# Side-chain preferences of a minibinder against an N-acetyltransferase

The site on this N-acetyltransferase posed a mixed chemical problem. Built mostly from loops, it set charged side chains and backbone groups beside aromatic and aliphatic patches, so a binder had to cover nonpolar surface without leaving buried polar groups unpaired. All structures and binding effects described here were computed, and none was measured.

Target sequence: MSARIHPSAEVHTLAKIGEGSQVWHQAQIRERAELGDNCIVGKNVYVDFEVCIGNNCKLQNNVSIFHGARLEDGVFVGPHAVLLNDKLPRAINPDGTPKSAADWIVSGVTVGYGASIGGRAVILPGVTIGRWAMVGAGAVVTKDVPDNALVYGNPARVHGYVDSAGNRMDPG

Starting binder sequence: SDDEDFGEAAHERAEFDDLAAMFEVFYENGVSLEEAQASFGFGLGEYPQAPEYFEQFAQRVQQQ

Backbone model:
């Protein structure tokens, strides 16, 4: 079954979207982005160029996934979350000239199998979110998150560990 | 209805349900109700189901 793409979505001709995936209103998927099978791309989601997203992922409304990001299968990203990629964002270079793509150093976010990211979470450039980790809504994640860790807050801290069903478990 | 919300209304309900499920995982793992609501309230609050959900959730927790 081919992907179902809402007419108002802007999907670049060089993007790849797997079977059974759904792309909702006003979503924008840039060139050479790849999304696997059975994904849900919510309304007004932004998927930057060359972003790689596995199978069975959910990107809820208004999520932004910037260049350099890689999401494994089964990742959930709650509404308005953002995966950042620029450790030194500036509009201009030190000499006052506009900063361009050639001046940009990309530090992409990696999200492990089955991880969940809550709404309005901010994932700082270069962070790795472990498999089955859960990031609370509104969290500001400044450091890598271990597998199965439950983290929240600003800055996010580990508050426990959960299995794939969300039940409390021992670390490790 | 003549206002075909084919897929969109179901999409919005599914988003809310997923967020609510995530909120409950955090609650069951030690996040206080007040803290969880402050953090998740914005995300859930954008959905029309949120007021009734939180009222019912509070009653459910109180009865435990």
């Amino acid at each position: 079954m081919s992907a179902r793409i809402h007419p108002s979505a802007e999907v670049h001709t060089l993007a790849k979207i797997g079977e059974g995936s759904q792309v909702w209103h006003q979503a924008q998927i840039r060139e050479r982005a790849e999304l696997g099978d059975n994904c849900i791309v919510g309304k007004n989601v932004y998927v930057d160029f060359e972003v790689c997203i596995g199978n069975n992922c959910k990107l809820q409304n208004n999520v932004s996934i910037f260049h350099g990001a890689r999401l494994e299968d089964g990742v959930f990203v709650g509404p308005h979350a953002v995966l950042l990629n620029d450790k030194l964002p500036r509009a201009i270079n030190p000499d006052g000239t506009p900063k361009s793509a050639a001046d940009w150093i990309v530090s992409g976010v990696t999200v492990g199998y089955g991880a969940s990211i809550g709404g309005r979470a901010v994932i700082l450039p270069g962070v790795t979110i472990g498999r089955w980790a859960m990031v609370g809504a509104g969290a500001v994640v400044t450091k890598d998150v271990p597998d199965n860790a439950l983290v929240y807050g600003n800055p996010a801290r580990v508050h426990g560990y959960v299995d794939s069903a969300g039940n409390r478990m021992d670390p490790g | 209805s003549d206002d075909e919300d084919f897929g969109e209304a179901a999409h919005e309900r599914a988003e809310f349900d997923d967020l609510a499920a995530m909120f409950e995982v955090f609650y069951e793992n030690g996040v206080s109700l007040e803290e969880a609501q402050a953090s998740f309230g914005f995300g859930l609050g954008e959905y029309p189901q949120a007021p009734e959900y939180f009222e019912q959730f509070a009653q459910r927790v109180q009865q435990q």

Each trial mutated the template, meaning the best design up to that point, and was compared with it. Target residues are labelled as such; all others belong to the binder.

## Trial 1. H11L and F40D

For target binding, H11L with F40D was predicted to be strongly detrimental. In helix 1, H11 had rested against target W24 and hydrogen-bonded to target N61; in helix 2, F40 had covered target G136 and A137. The variant could not be placed reliably. Either the lost polar side chain or the new charge at a packing position may have been responsible.

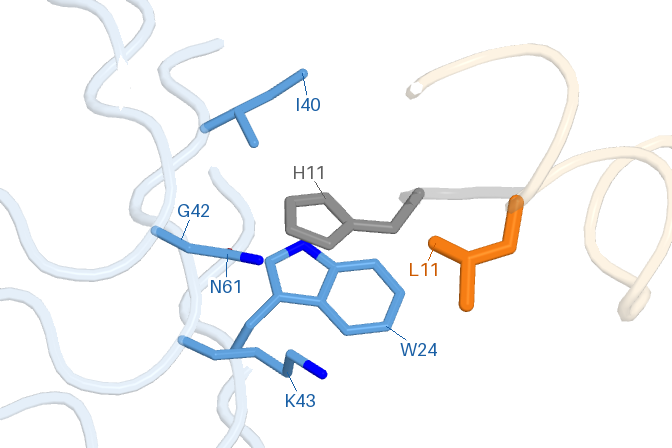
H11L overlaid on the earlier pose, with the old side chain gray, the new one orange, and target residues including W24 and N61 blue. Here and below, any dashes link polar atoms that lie close in one sampled model; some don't hold up in repeat predictions, and the text doesn't count them.

## Trial 2. E8H and F42E

With E8H and F42E introduced, predicted affinity fell sharply. E8 had contacted target H25 and formed a salt bridge with target K43, while F42 had lain against target H80 and R120. No dependable binding mode emerged. Losing the charge pair plausibly contributed, although the mutations were not separated.

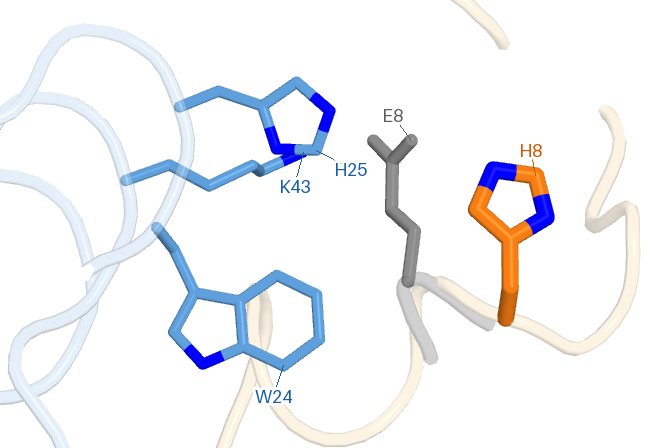
E8H overlaid on the earlier pose, with target W24, H25 and K43.

## Trial 3. G43V

For the G43V variant, binding was expected to increase greatly over the template. This helix 2 glycine had made no persistent contact, whereas valine packed against target G119 and R120, probably filling vacant space and steadying the helix. Elsewhere, E35 engaged target Y152 and N29 hydrogen-bonded to the target R168 backbone, while M22 lost target F76 and E46 its bond to target H80. The variant became the template.

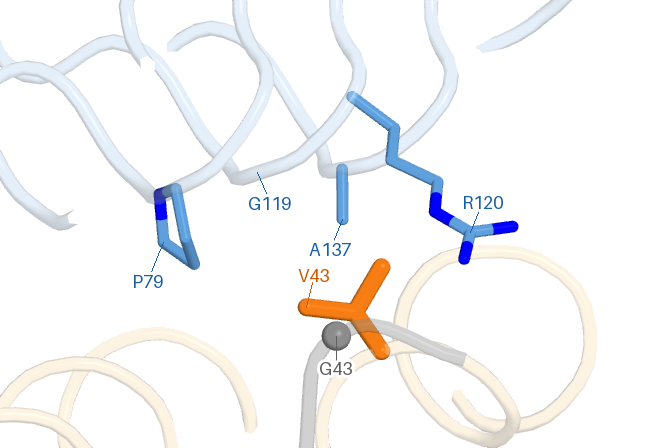
G43V with target P79, G119, R120 and A137.

## Trial 4. S39G and F42D

Following S39G and F42D, the binder was predicted to bind far less tightly. S39 had hydrogen-bonded to the target A137 backbone, and F42 had leaned on target R120; the variant's position was uncertain. Glycine lacks the hydroxyl and tends to loosen helices, a possible cause that this pair could not isolate.

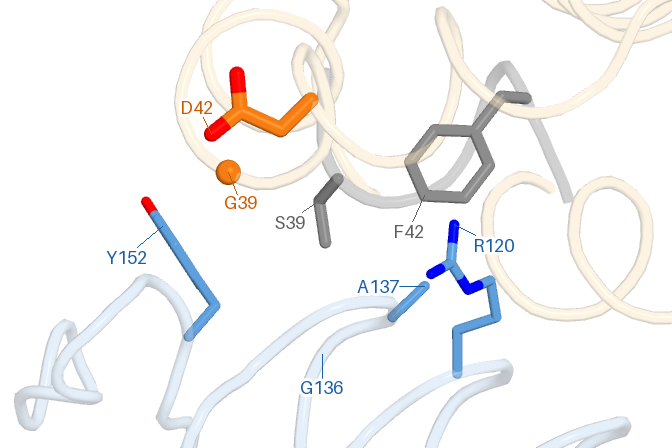
S39G and F42D with target R120, G136, A137 and Y152.

## Trial 5. D5F

The computed effect of D5F was that binding became neither clearly stronger nor weaker. In the N-terminal loop, D5 had lacked a stable partner, and phenylalanine settled against target R4. Aromatic rings pair well with arginine, but this contact alone seemed insufficient, and the template was retained.

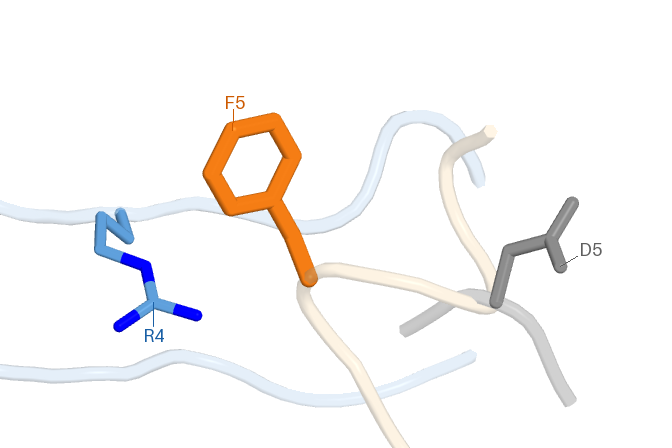
D5F beside target R4, with the old binder overlaid on the new pose.

## Trial 6. E15N

Modelling placed E15N below the template. From helix 1, E15 had contacted target Q60 and N61, hydrogen-bonding to the latter's backbone and side chain. Asparagine kept to target Q60 alone, forming hydrogen bonds there. The shorter, neutral amide apparently could not reproduce glutamate's hold on target N61.

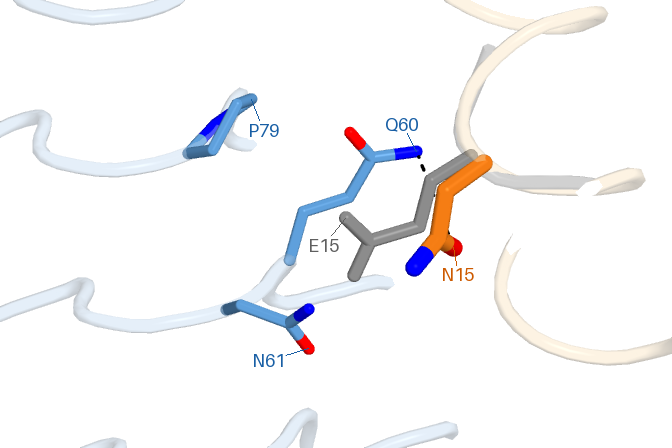
E15N with target Q60, N61 and P79.

## Trial 7. D2E

As far as predicted binding went, D2E was essentially neutral. D2 had made no lasting contact, and the longer glutamate only grazed target H6. With the charge conserved and little surface added, the interface hardly changed, and the mutation was not kept.

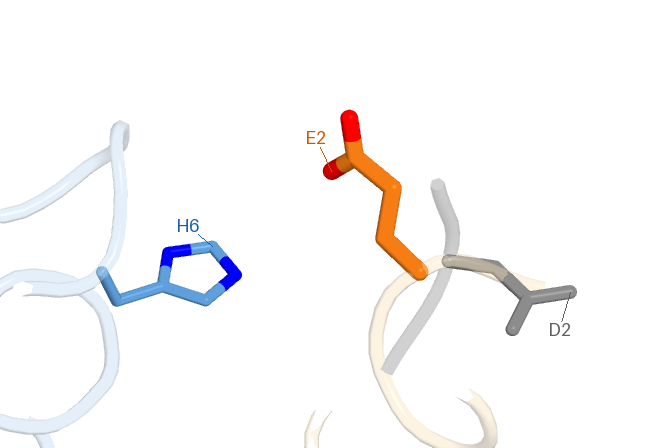
D2E beside target H6.

## Trial 8. E28R and F42D

With E28R and F42D introduced, computed affinity held roughly steady, and the template stayed. Unlike the unengaged E28, R28 hydrogen-bonded to the backbone of target A165 and G166. D42 merely brushed target R120, where F42 had packed. E46 regained target H80, but E12 lost its bonds to target K43 and N61, so gains and losses may have cancelled. Tolerance of F42D here cast suspicion on S39G in trial 4.

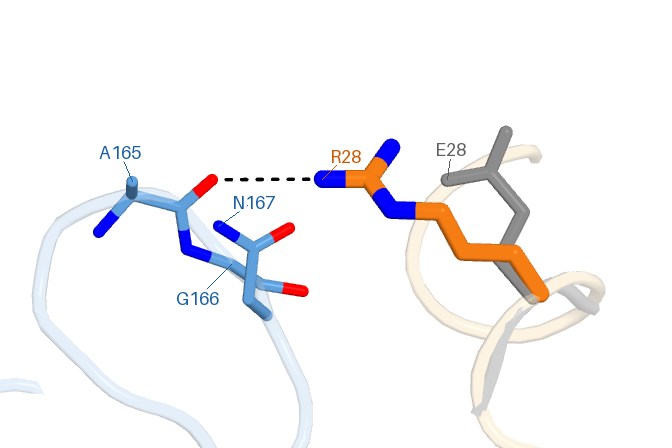
E28R with target A165, G166 and N167.

## Trial 9. F6L and E35W

For the variant carrying F6L and E35W, binding was expected to decrease steeply. F6 had nestled among target R4, I5, H6, W24 and H25, and E35 had packed against and hydrogen-bonded to target Y152. No trustworthy complex was obtained. A smaller loop side chain, a bulky indole replacing the carboxylate, or both could have been at fault.

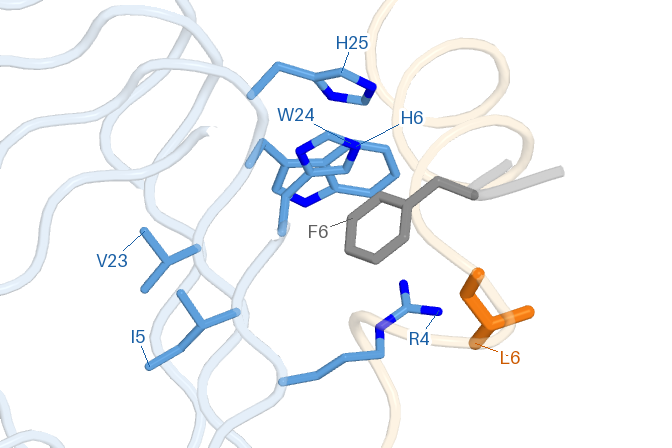
F6L overlaid on the earlier pose, with target R4, H6, W24 and H25.

## Trial 10. E15Q and D18E

Following E15Q and D18E, the binder was predicted to bind less tightly. Q15 still hydrogen-bonded to target N61, but no longer to its backbone, and E12 lost its bond to that residue. E18 preserved aspartate's salt bridge to target K58 and contact with target F76, and added a bond to target Q60. The losses pointed tentatively to position 15.

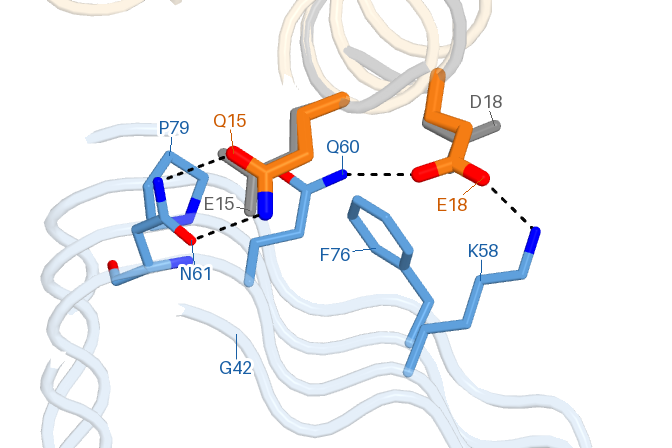
E15Q and D18E with target K58, Q60, N61 and F76.

## Trial 11. D5F and E28R

The predicted effect of D5F with E28R was stronger binding. Neither original acid had held a steady contact. F5 now lay against target R4 and Q22, while R28 skimmed target A165, G166 and N167. D2 also gained a salt bridge to target R4 and contact with target P7. Neither mutation had helped in its earlier setting, so the benefit may have required both. Both entered the template.

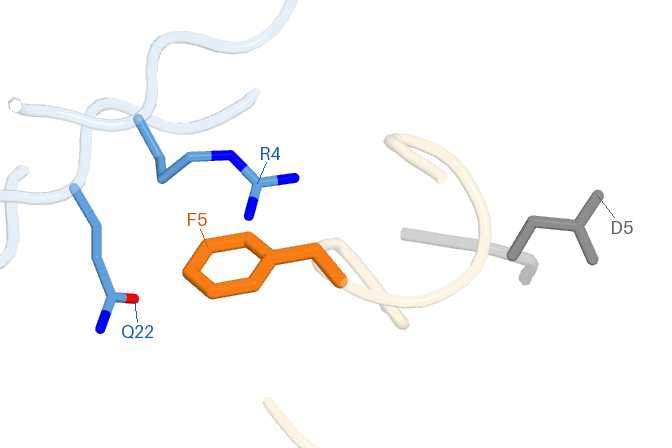
D5F with target R4 and Q22, the old binder overlaid on the new pose.

## Trial 12. L19F

The calculations ranked L19F below the template. Leucine had fitted against target F76 and P79, whereas phenylalanine found no consistent contact. E8 and F42 gained some packing, but N29 lost hydrogen bonds to target G166 and R168, as did E35 to target Y152. The larger ring may have shifted the seating of helix 1.

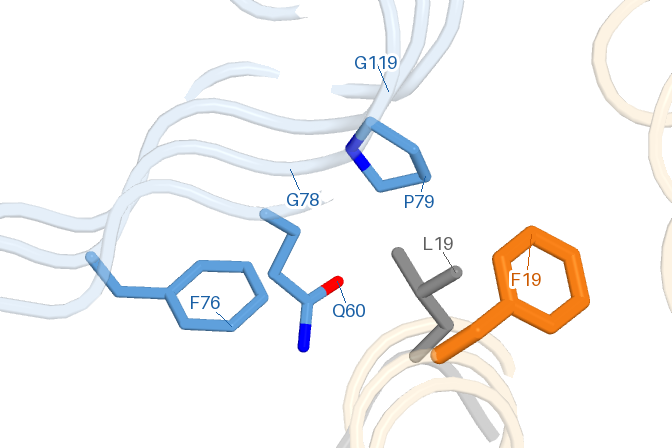
L19F with target Q60, F76 and P79.

## Trial 13. G7D and F42D

For target binding, G7D with F42D was predicted to be beneficial. Before and after, loop position 7 only grazed target W24, and position 42 only grazed target R120. F6 gained packing against target H25, but the contacts did not clearly explain the improvement or assign it to either mutation. Both were carried forward.

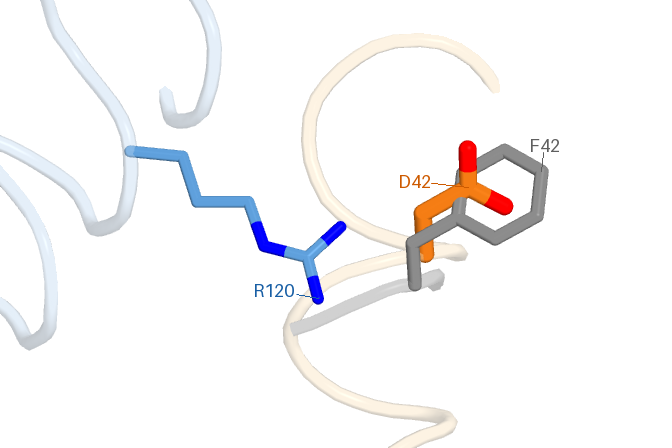
F42D beside target R120.

## Trial 14. E15I and N29H

With E15I and N29H introduced, modelled affinity fell. Isoleucine retained contact with target Q60 but gave up target N61. Histidine lay against target L150, V162 and R168, without asparagine's hydrogen bonds to the backbone of target G166 and R168. Packing apparently substituted poorly for hydrogen bonding at one or both positions.

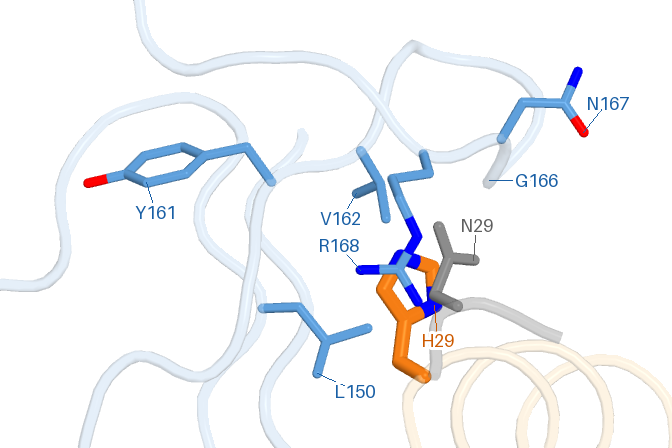
N29H with target L150, V162, G166 and R168.

## Trial 15. F6L

For F6L alone, binding was expected to decrease relative to the template. Leucine maintained none of the ring's contacts with target R4, I5, H6, W24 and H25, and D2 lost its salt bridge to target R4. This patch seemed to need a broad aromatic face as well as hydrophobicity.

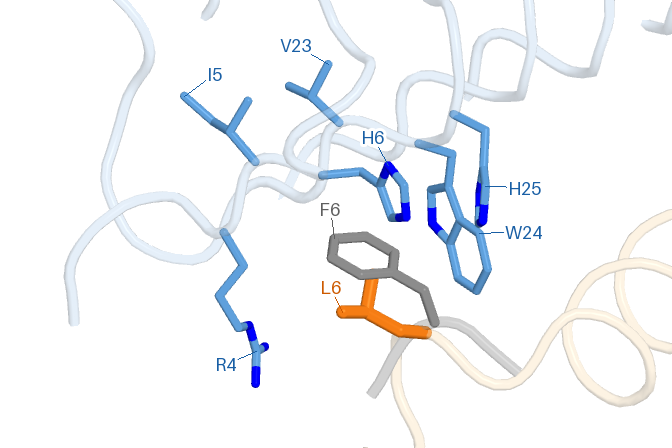
F6L with target R4, I5, H6, W24 and H25.

## Trial 16. F5I and D18Y

Following F5I and D18Y, the binder was predicted to hold the target less tightly. Isoleucine lost the ring's contacts with target R4 and Q22, and D2 disengaged from target R4 and P7. Tyrosine rested on target K58 and F76 but lacked aspartate's salt bridge to the lysine and hydrogen bond to target Q60. Either set of losses could have explained the decline.

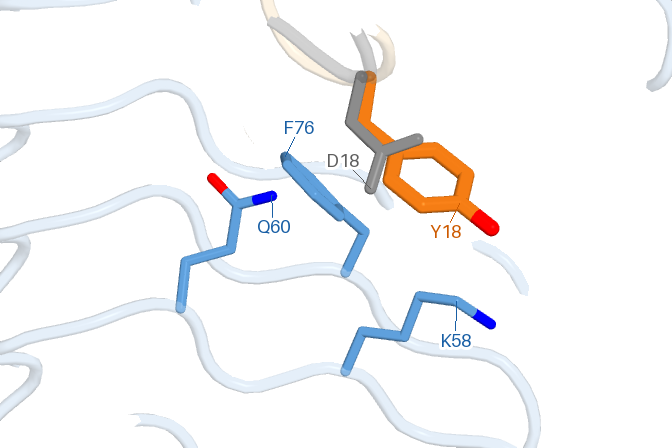
D18Y with target K58, Q60 and F76.

## Trial 17. S1D and Y47V

The computed effect of S1D with Y47V was much weaker binding. Loop residues S1 and Y47 had lightly touched target R4 and P79, respectively, and neither replacement kept a stable contact. D42 even gained a salt bridge to target R120. These small changes did not account for so large a drop.

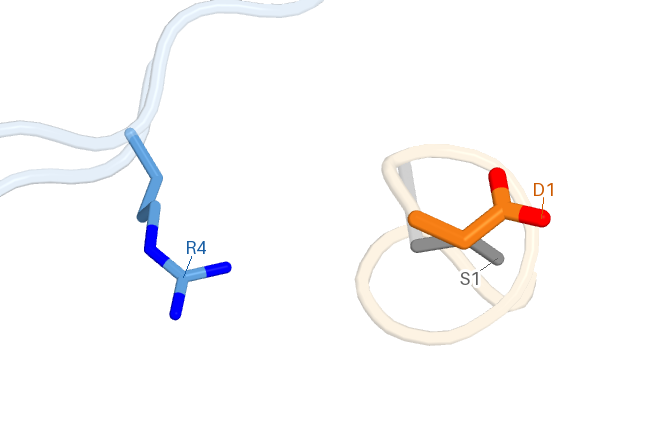
S1D beside target R4.

## Final design and target preferences

The best design came from trial 13, carried D5F, G7D, E28R, F42D and G43V, and ranked far above the start, with a confidently predicted interface.

Final binder sequence: SDDEFFDEAAHERAEFDDLAAMFEVFYRNGVSLEEAQASFGDVLGEYPQAPEYFEQFAQRVQQQ

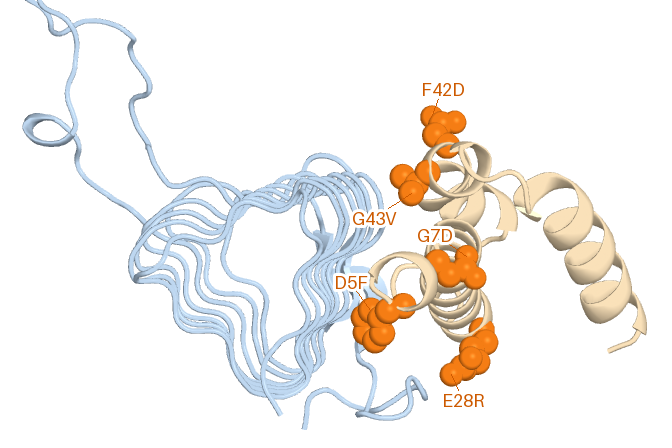
The final complex, with the target pale blue, the binder pale orange, and side chains differing from the start as orange spheres.

The predictions favored aromatic rings in the N-terminal loop, most clearly F6 among target R4, W24 and H25, and probably F5 when accompanied by R28. Along helix 1, they favored glutamate at 15 for the target N61 backbone and leucine at 19 for target F76 and P79. Paired mutations also suggested keeping an acid at 18 for target K58 and asparagine at 29 for backbone hydrogen bonds. M22, V25 and F26 covered target M134 but were never varied.

In helix 2, the predictions strongly favored valine over glycine at 43, against target G119 and R120, while position 42 could accept aspartate. They disfavored leucine at 6, neutral replacements at 15 and a bulky ring at 19. S1, E8, H11, E35, S39, F40 and Y47 were changed only in pairs with large predicted losses, so they appeared safest left intact, although their individual importance remained unresolved.